A helical minibinder against a mannose-6-phosphate isomerase domain

The starting design is a 74-residue minibinder that lays its first two helices against the strands and loops of its target, a mannose-6-phosphate isomerase type II C-terminal domain-containing protein from a marine sediment metagenome. All structures and binding effects described here are computed rather than measured.

Target sequence: MNNLLRPMYTKKSWGSEIVWAITDHYMAKTVEIEPYKITDLVVYEKKEKHIKVVYGTLVLAIGQCCGDESDLEYFEMPTGWTRYIGPGMMYRYGATHEKVGIEEISSPEMDDAIIITPVDELNFGGSK

Starting binder sequence: DEERARRNSISFFLGILMNKNSSPSLKKLAIEALEELVKEDPSSLKIIAEILAKRGKNLDEFSARALAEIFASN

The two are predicted to dock like this:
Amino acid sequence: MNNLLRPMYTKKSWGSEIVWAITDHYMAKTVEIEPYKITDLVVYEKKEKHIKVVYGTLVLAIGQCCGDESDLEYFEMPTGWTRYIGPGMMYRYGATHEKVGIEEISSPEMDDAIIITPVDELNFGGSK
Amino acid sequence: DEERARRNSISFFLGILMNKNSSPSLKKLAIEALEELVKEDPSSLKIIAEILAKRGKNLDEFSARALAEIFASN
């Protein structure tokens, strides 16, 4: 059983993440994206999640696993909107002129992400 | 590196303009983002031009005019 004793904060070049709950059944995370920043393009092998935009307007880029990045579809998600993202979907977030806040509720898998296109080169200095 | 991160951001917003399913409001937001990226670093214009030369497809008249305005202003 992996229980989180206190919030786990991660600073990113594009904003931040706070994991504030982990149980055997779910994980809860807050994501904040600074104006004009984007996140990594990722795919999760098993994790499924629902996201809710809590402030700002999110741009969600989403596509099929193993699809070409040029085939991503882009969705504008204003404050209050929600979306399901299932295993095998390839996606990234972006913000426009305002900061964006997102709450994510997901299945509990940790370290399940496959990073397709990183946004922060410094975090992937081991590229070969 | 900083240039690759900037290229990725520019590619993202240009991708919005080149996606046939993007709404007019989303395209307007993408144009505003590209304007800001150019304001922050004018080298963004070269990156925009490079991506358009390689992948410039599905641009509607609104997007094409807005991009032309960005180039004309710089």

On the first helix, binder F12 sits among target I38, V59, Y74, R92 and G94, while binder N8 hydrogen bonds to the backbone of target P118. Binder I16 and N19 lie against target Y74, and N19 also bonds to the backbone of target L72. On the second helix, binder L26 meets target V59, Y74 and E76, and binder L29 meets target E76 and T96. Binder S25 hydrogen bonds to target E76, and binder A33 and E36 rest on target Y36. Every step edits the binder and is compared with the running best, initially this design.

The first step changes F to M at position 12 and I to F at position 16. When these edits are applied, contact with the target should weaken sharply. The variant has no reliable docked structure, so its contacts cannot be read. Methionine may fill the hollow around target V59 and Y74 less well than a rigid ring, or the larger residue at 16 may crowd that tyrosine.

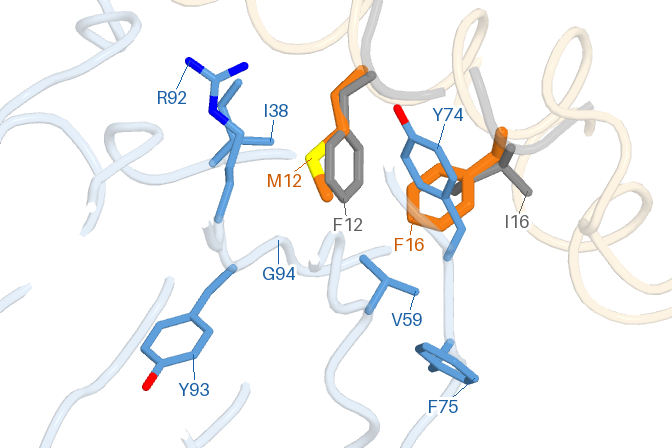
F to M at position 12 and I to F at position 16 are shown near target I38, V59, Y74 and R92, with old side chains gray, new ones orange and target residues blue. Each close-up shows one of several predicted models, with close polar atoms joined by dashes; a bond that most other predictions lack is treated as absent in the text.

The second step changes R to H at position 4 and S to W at position 22. The variant is predicted to be affinity-lowering. Binder R4 only grazes target E121, whereas H4 lies along target D120, E121 and L122 and bonds to the D120 backbone. Binder R7 and N8 also gain contacts with this loop. At position 22, a faint touch on target Y74 gives way to a tryptophan with no stable partner. The contacts, mostly gains, do not explain the decline.

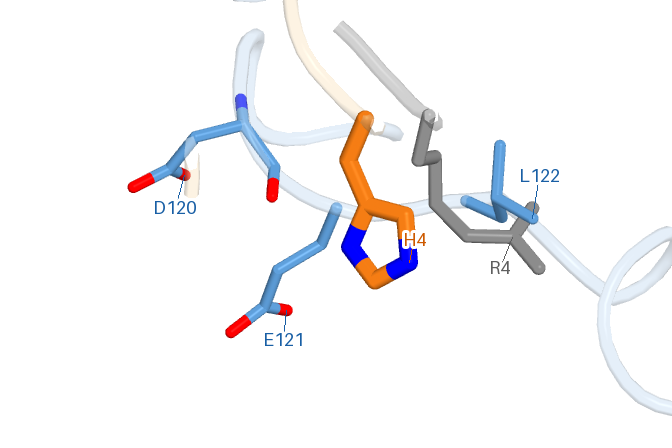
R to H at position 4 is shown with target D120, E121 and L122.

The third step changes A to M at position 5 and F to Q at position 12. The binder is now expected to bind much less readily, and its placement becomes uncertain. Binder A5 has little to lose, only brushing target V119. The likelier cause is glutamine, which would bring a polar amide into the largely nonpolar site of binder F12.

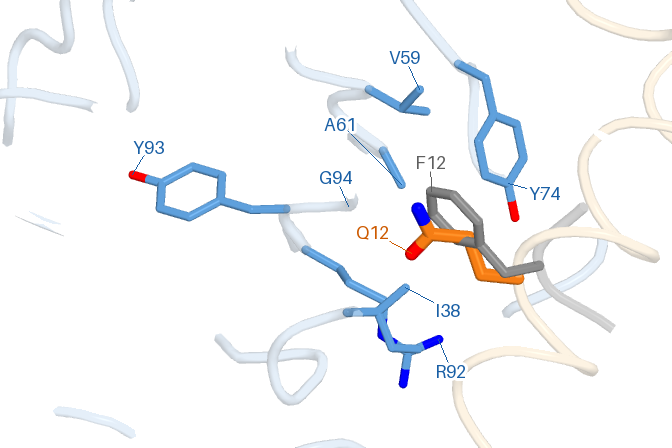
F to Q at position 12 is shown with target I38, V59, Y74 and R92.

The fourth step changes A to T at position 5 and F to L at position 12. Predicted binding trails that of the running best by a wide margin, again without a trustworthy arrangement on the target. Leucine is hydrophobic but shorter and branched, so greasiness alone may not replace the flat ring, although the threonine could also contribute.

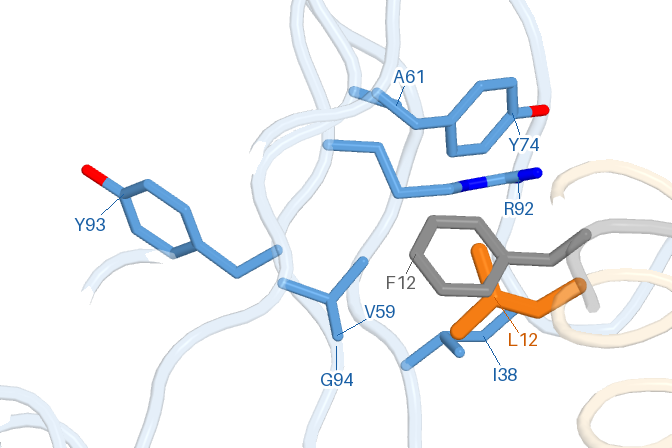
F to L at position 12 is shown with target I38, V59, Y74 and R92.

The fifth step changes A to R at position 5 and G to R at position 15. With these edits, contact with the target should strengthen. Where the alanine skims target V119, binder R5 reaches target S13 and forms a salt bridge with target D120. Where the glycine scarcely meets target Y74, binder R15 lies against both Y74 and E69. Long, positive side chains plausibly suit these acidic edges, though neither can be credited alone. Both edits enter the running best.

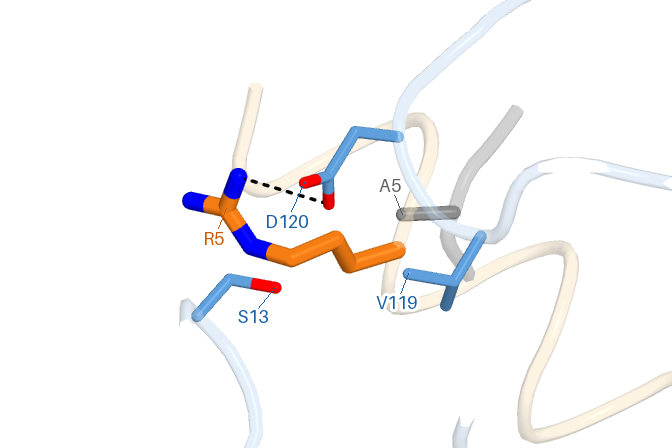
A to R at position 5 is shown with target S13, V119 and D120.

The sixth step changes F to L at position 12, R to I at position 15 and N to D at position 19. The variant is computed to be strongly affinity-lowering, and no dependable complex emerges. Besides removing the ring, it takes away the positive charge beside target E69. Aspartate also lacks the side-chain hydrogen bond donor that asparagine can offer the backbone of target L72. Any of these could matter.

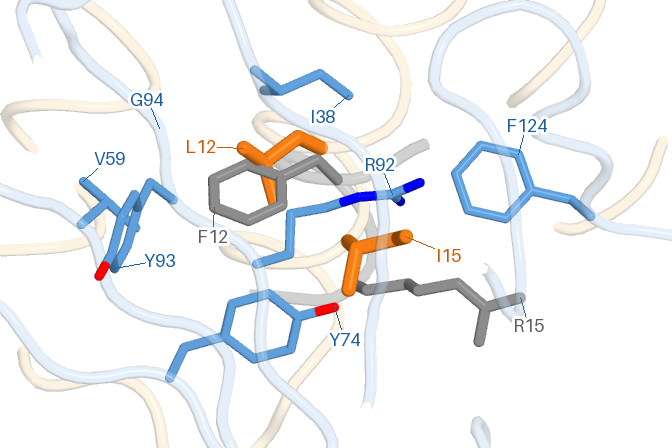
F to L at position 12 and R to I at position 15 are shown with target I38, V59, Y74 and R92.

The seventh step changes R to Y at position 15 and N to Q at position 19. The binder is predicted to bind less readily. Binder Y15 keeps the arginine's contacts with target E69 and Y74 and adds S70. Binder Q19 stays against target Y74, but its hydrogen bond moves from the backbone of target L72 to that of S70. Binder F12 gains target Y93, and binder R55 bonds to target S70. These additions may not make up for the lost charge or the displaced bond.

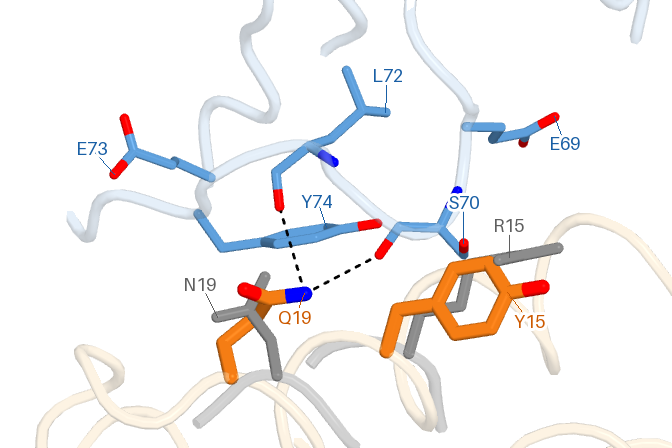
R to Y at position 15 and N to Q at position 19 are shown with target E69, S70, L72 and Y74.

The eighth step changes N to L at position 8 and A to L at position 33. Modelled binding falls far behind that of the running best. Binder N8, by now only lightly touching target I38, P118 and V119, becomes a leucine set against I38. Binder L33 extends beyond target Y36 to T96 and H97, and binder L37 gains Y36. However, binder S25 loses its bond to target E76, and binder L26 leaves target V59. The added bulk may lever the second helix out of its seat.

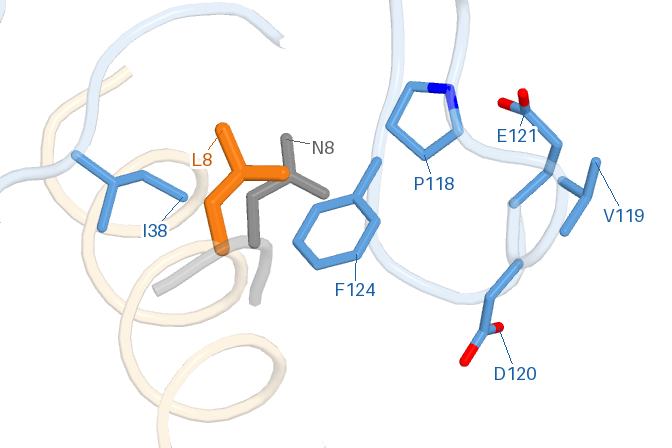
N to L at position 8 is shown with target I38, P118 and V119.

The ninth step changes S to A at position 9 and E to Q at position 40. Once these are applied, contact with the target should strengthen. Binder S9 bonds to the backbone of target Y36 in the running best, whereas A9 merely brushes Y36 and I38. Binder E40 has no lasting contact, and Q40 just reaches target Y36. The contacts do not account for the gain, though alanine favors a helix and glutamine removes a negative charge near an acidic target. Both edits are carried forward.

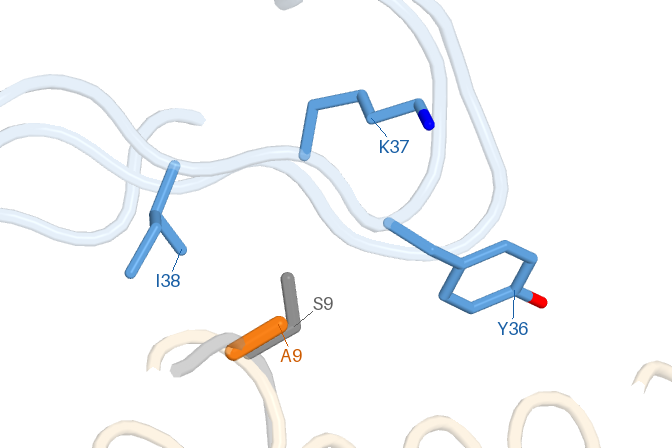
S to A at position 9 is shown with target Y36, K37 and I38.

The tenth step changes N to A at position 8, F to Y at position 12 and L to Q at position 26. This variant is predicted to be severely affinity-lowering and cannot be placed with confidence. Binder N8 gives up only glancing contacts with target I38 and L122. Tyrosine keeps the ring but adds a hydroxyl that may not fit, while glutamine puts a polar group where binder L26 covers target V59, Y74 and F75. Either could disrupt the nonpolar center.

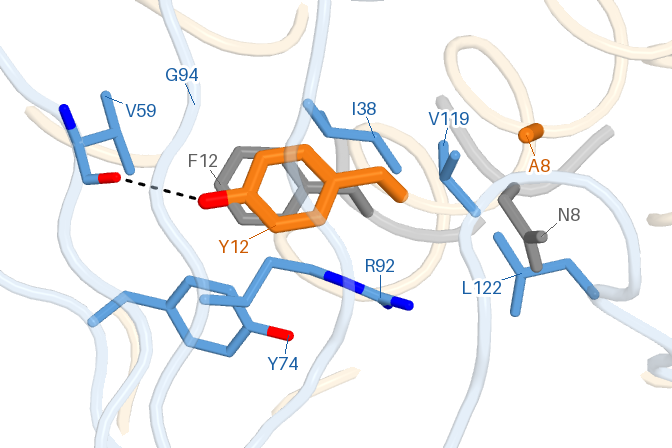
F to Y at position 12 and N to A at position 8 are shown with target I38, V59, Y74 and V119.

The eleventh step changes R to Q at position 5 and N to Q at position 21. The binder is expected to bind about as before, and the running best stays. Binder position 5 trades contact with target S13 for contact with K37 and a bond to the I38 backbone. Binder Q21 loses the asparagine's hydrogen bond to target E73. The gain may offset the loss, or both positions may simply be tolerant.

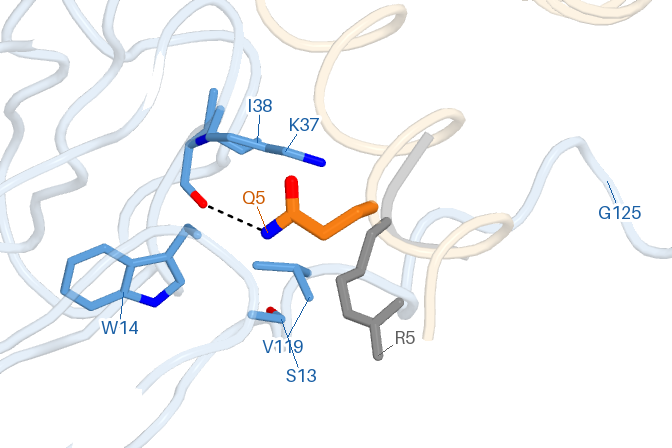
R to Q at position 5 is shown with target S13, K37 and I38.

The twelfth step changes A to V at position 9 and L to I at position 29. Predicted binding resembles that of the running best, so neither edit is kept. Binder V9 meets target I38 more fully than alanine does, and binder I29 adds target T96 to the leucine's contact with E76. Binder R4 gains target L122, while binder N19 slips off Y74. These conservative edits seem to redistribute contact without net benefit.

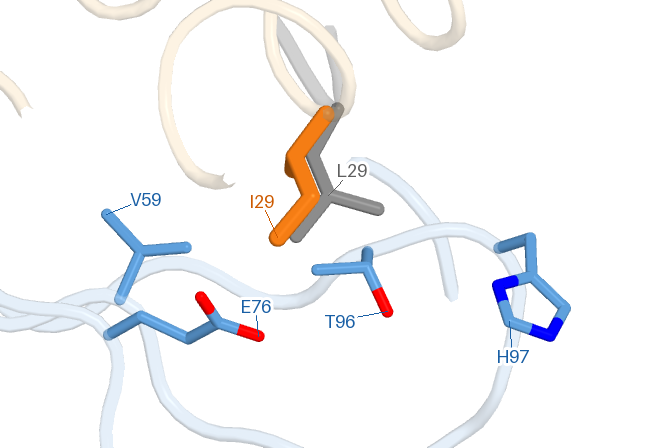
L to I at position 29 is shown with target V59, E76 and T96.

The thirteenth step changes N to A at position 8, I to V at position 16 and S to T at position 22. With these edits, contact with the target should strengthen. Binder A8 settles against target V119, replacing the asparagine's slight contacts with I38 and L122. Binder V16 still lies on target Y74, and T22 grazes it as the serine does. Smaller side chains may let the first helix sit more snugly, though no edit is isolated. All three are retained.

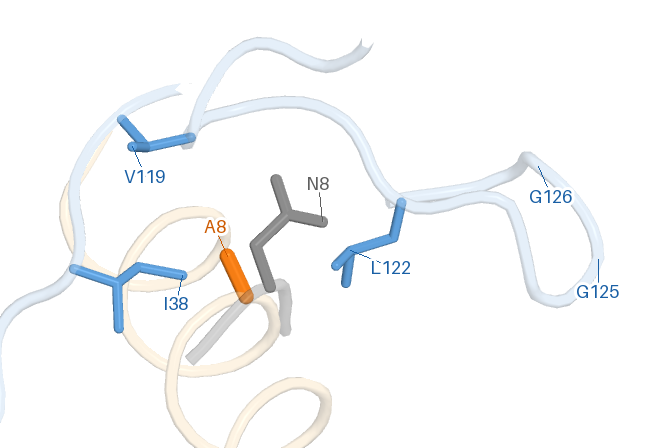
N to A at position 8 is shown with target I38, V119 and L122.

The fourteenth step changes D to G at position 1 and L to K at position 29. The variant is computed to be affinity-lowering. Binder position 1 shifts a faint contact from target D120 to F124. Binder K29 turns the leucine's contact with target E76 into a salt bridge and reaches T96. Meanwhile, binder R5, N21 and S25 lose their polar links to target D120, E73 and E76, respectively. The lysine may compete with S25, gaining its bridge at the expense of the surrounding fit.

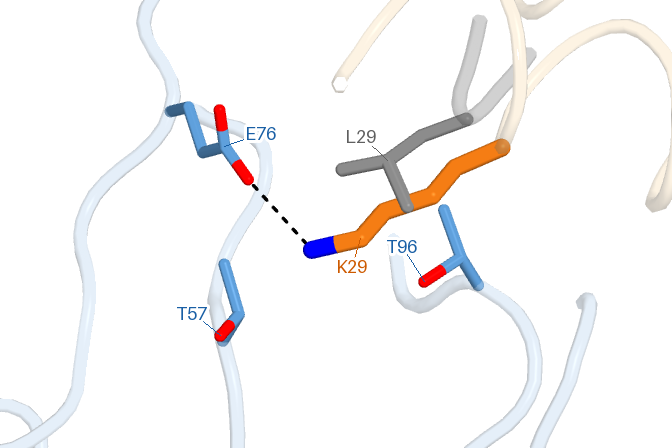
L to K at position 29 is shown with target T57, E76 and T96.

The fifteenth step changes D to G at position 1 and N to K at position 21. The binder is predicted to bind much as before, and the edits are not adopted. Binder G1 brushes target E121 instead of D120, and binder R4 gains E121. Binder K21 replaces a hydrogen bond to target E73 with a salt bridge, perhaps an even trade in an exposed loop. The glycine's apparent harmlessness here points toward K29 as the cause of the previous decline.

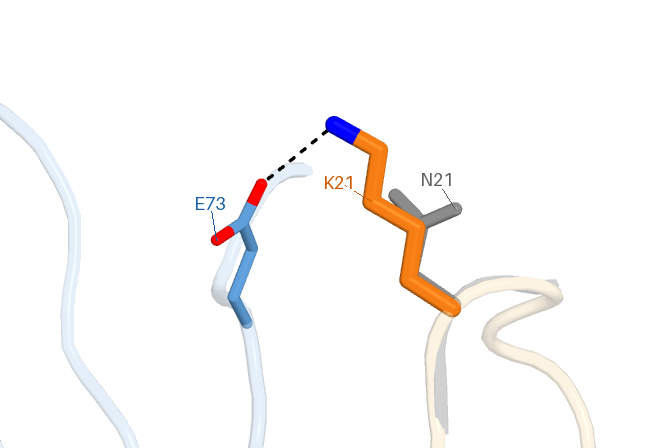
N to K at position 21 is shown with target E73.

The sixteenth step changes E to S at position 3, R to M at position 4 and N to M at position 19. Modelled binding trails that of the running best by a large margin. Binder position 3 stays clear of the target, and position 4 remains marginal beside the loop around target V119, though it loses its charge. Binder M19 lies against target E73 and Y74 but lacks the bond to the L72 backbone, and binder N21 loses its bond to target E73. Since the eleventh step tolerates that second loss, the missing backbone bond is the stronger suspect.

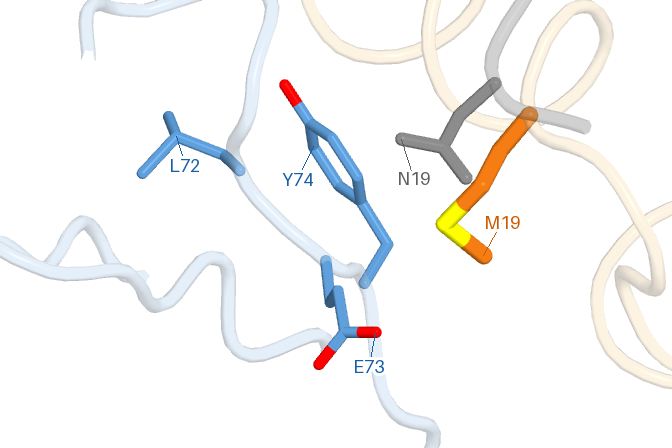
N to M at position 19 is shown with target L72, E73 and Y74.

The overall best is the design from the thirteenth step, carrying R5, A8, A9, R15, V16, T22 and Q40. It is predicted to bind far better than the start, with a confidently modelled interface that also includes a salt bridge from binder E2 to target K37 and contact between binder F13 and target T96.

Final binder sequence: DEERRRRAAISFFLRVLMNKNTSPSLKKLAIEALEELVKQDPSSLKIIAEILAKRGKNLDEFSARALAEIFASN

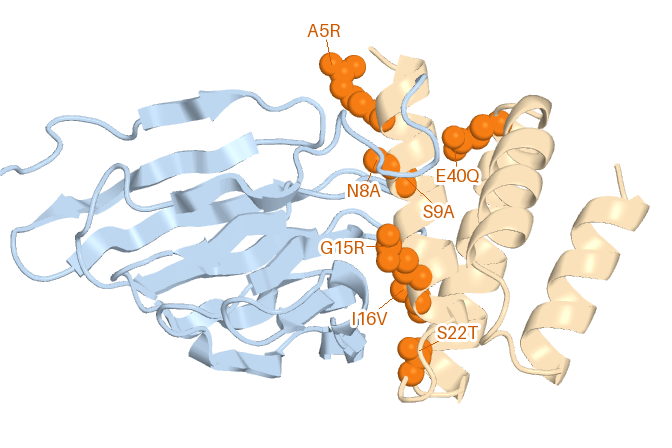
The whole final complex is shown with the target pale blue, the binder pale orange and the side chains that differ from the start as orange spheres.

Because every step combines edits, lessons about single positions remain inferences. The predictions favor a nonpolar center, with binder F12 among target I38, V59, Y74, R92 and G94, supported by L26 and a modest hydrophobic residue at 16. Every variant that replaces F12, whether with methionine, glutamine, leucine or tyrosine, fares far worse. Asparagine is favored at binder position 19, where it bonds to the backbone of target L72, as is leucine or isoleucine at 29, beside the bond from binder S25 to target E76.

At the edges, the predictions favor arginine at binder position 15 near target E69, arginine or glutamine at 5, and small residues at 8, 9 and 33, while positions 1 and 21 appear tolerant. They argue against polar groups in the center, added bulk at 8 and 33 together, and new contacts or salt bridges that displace the ones already seating the helices.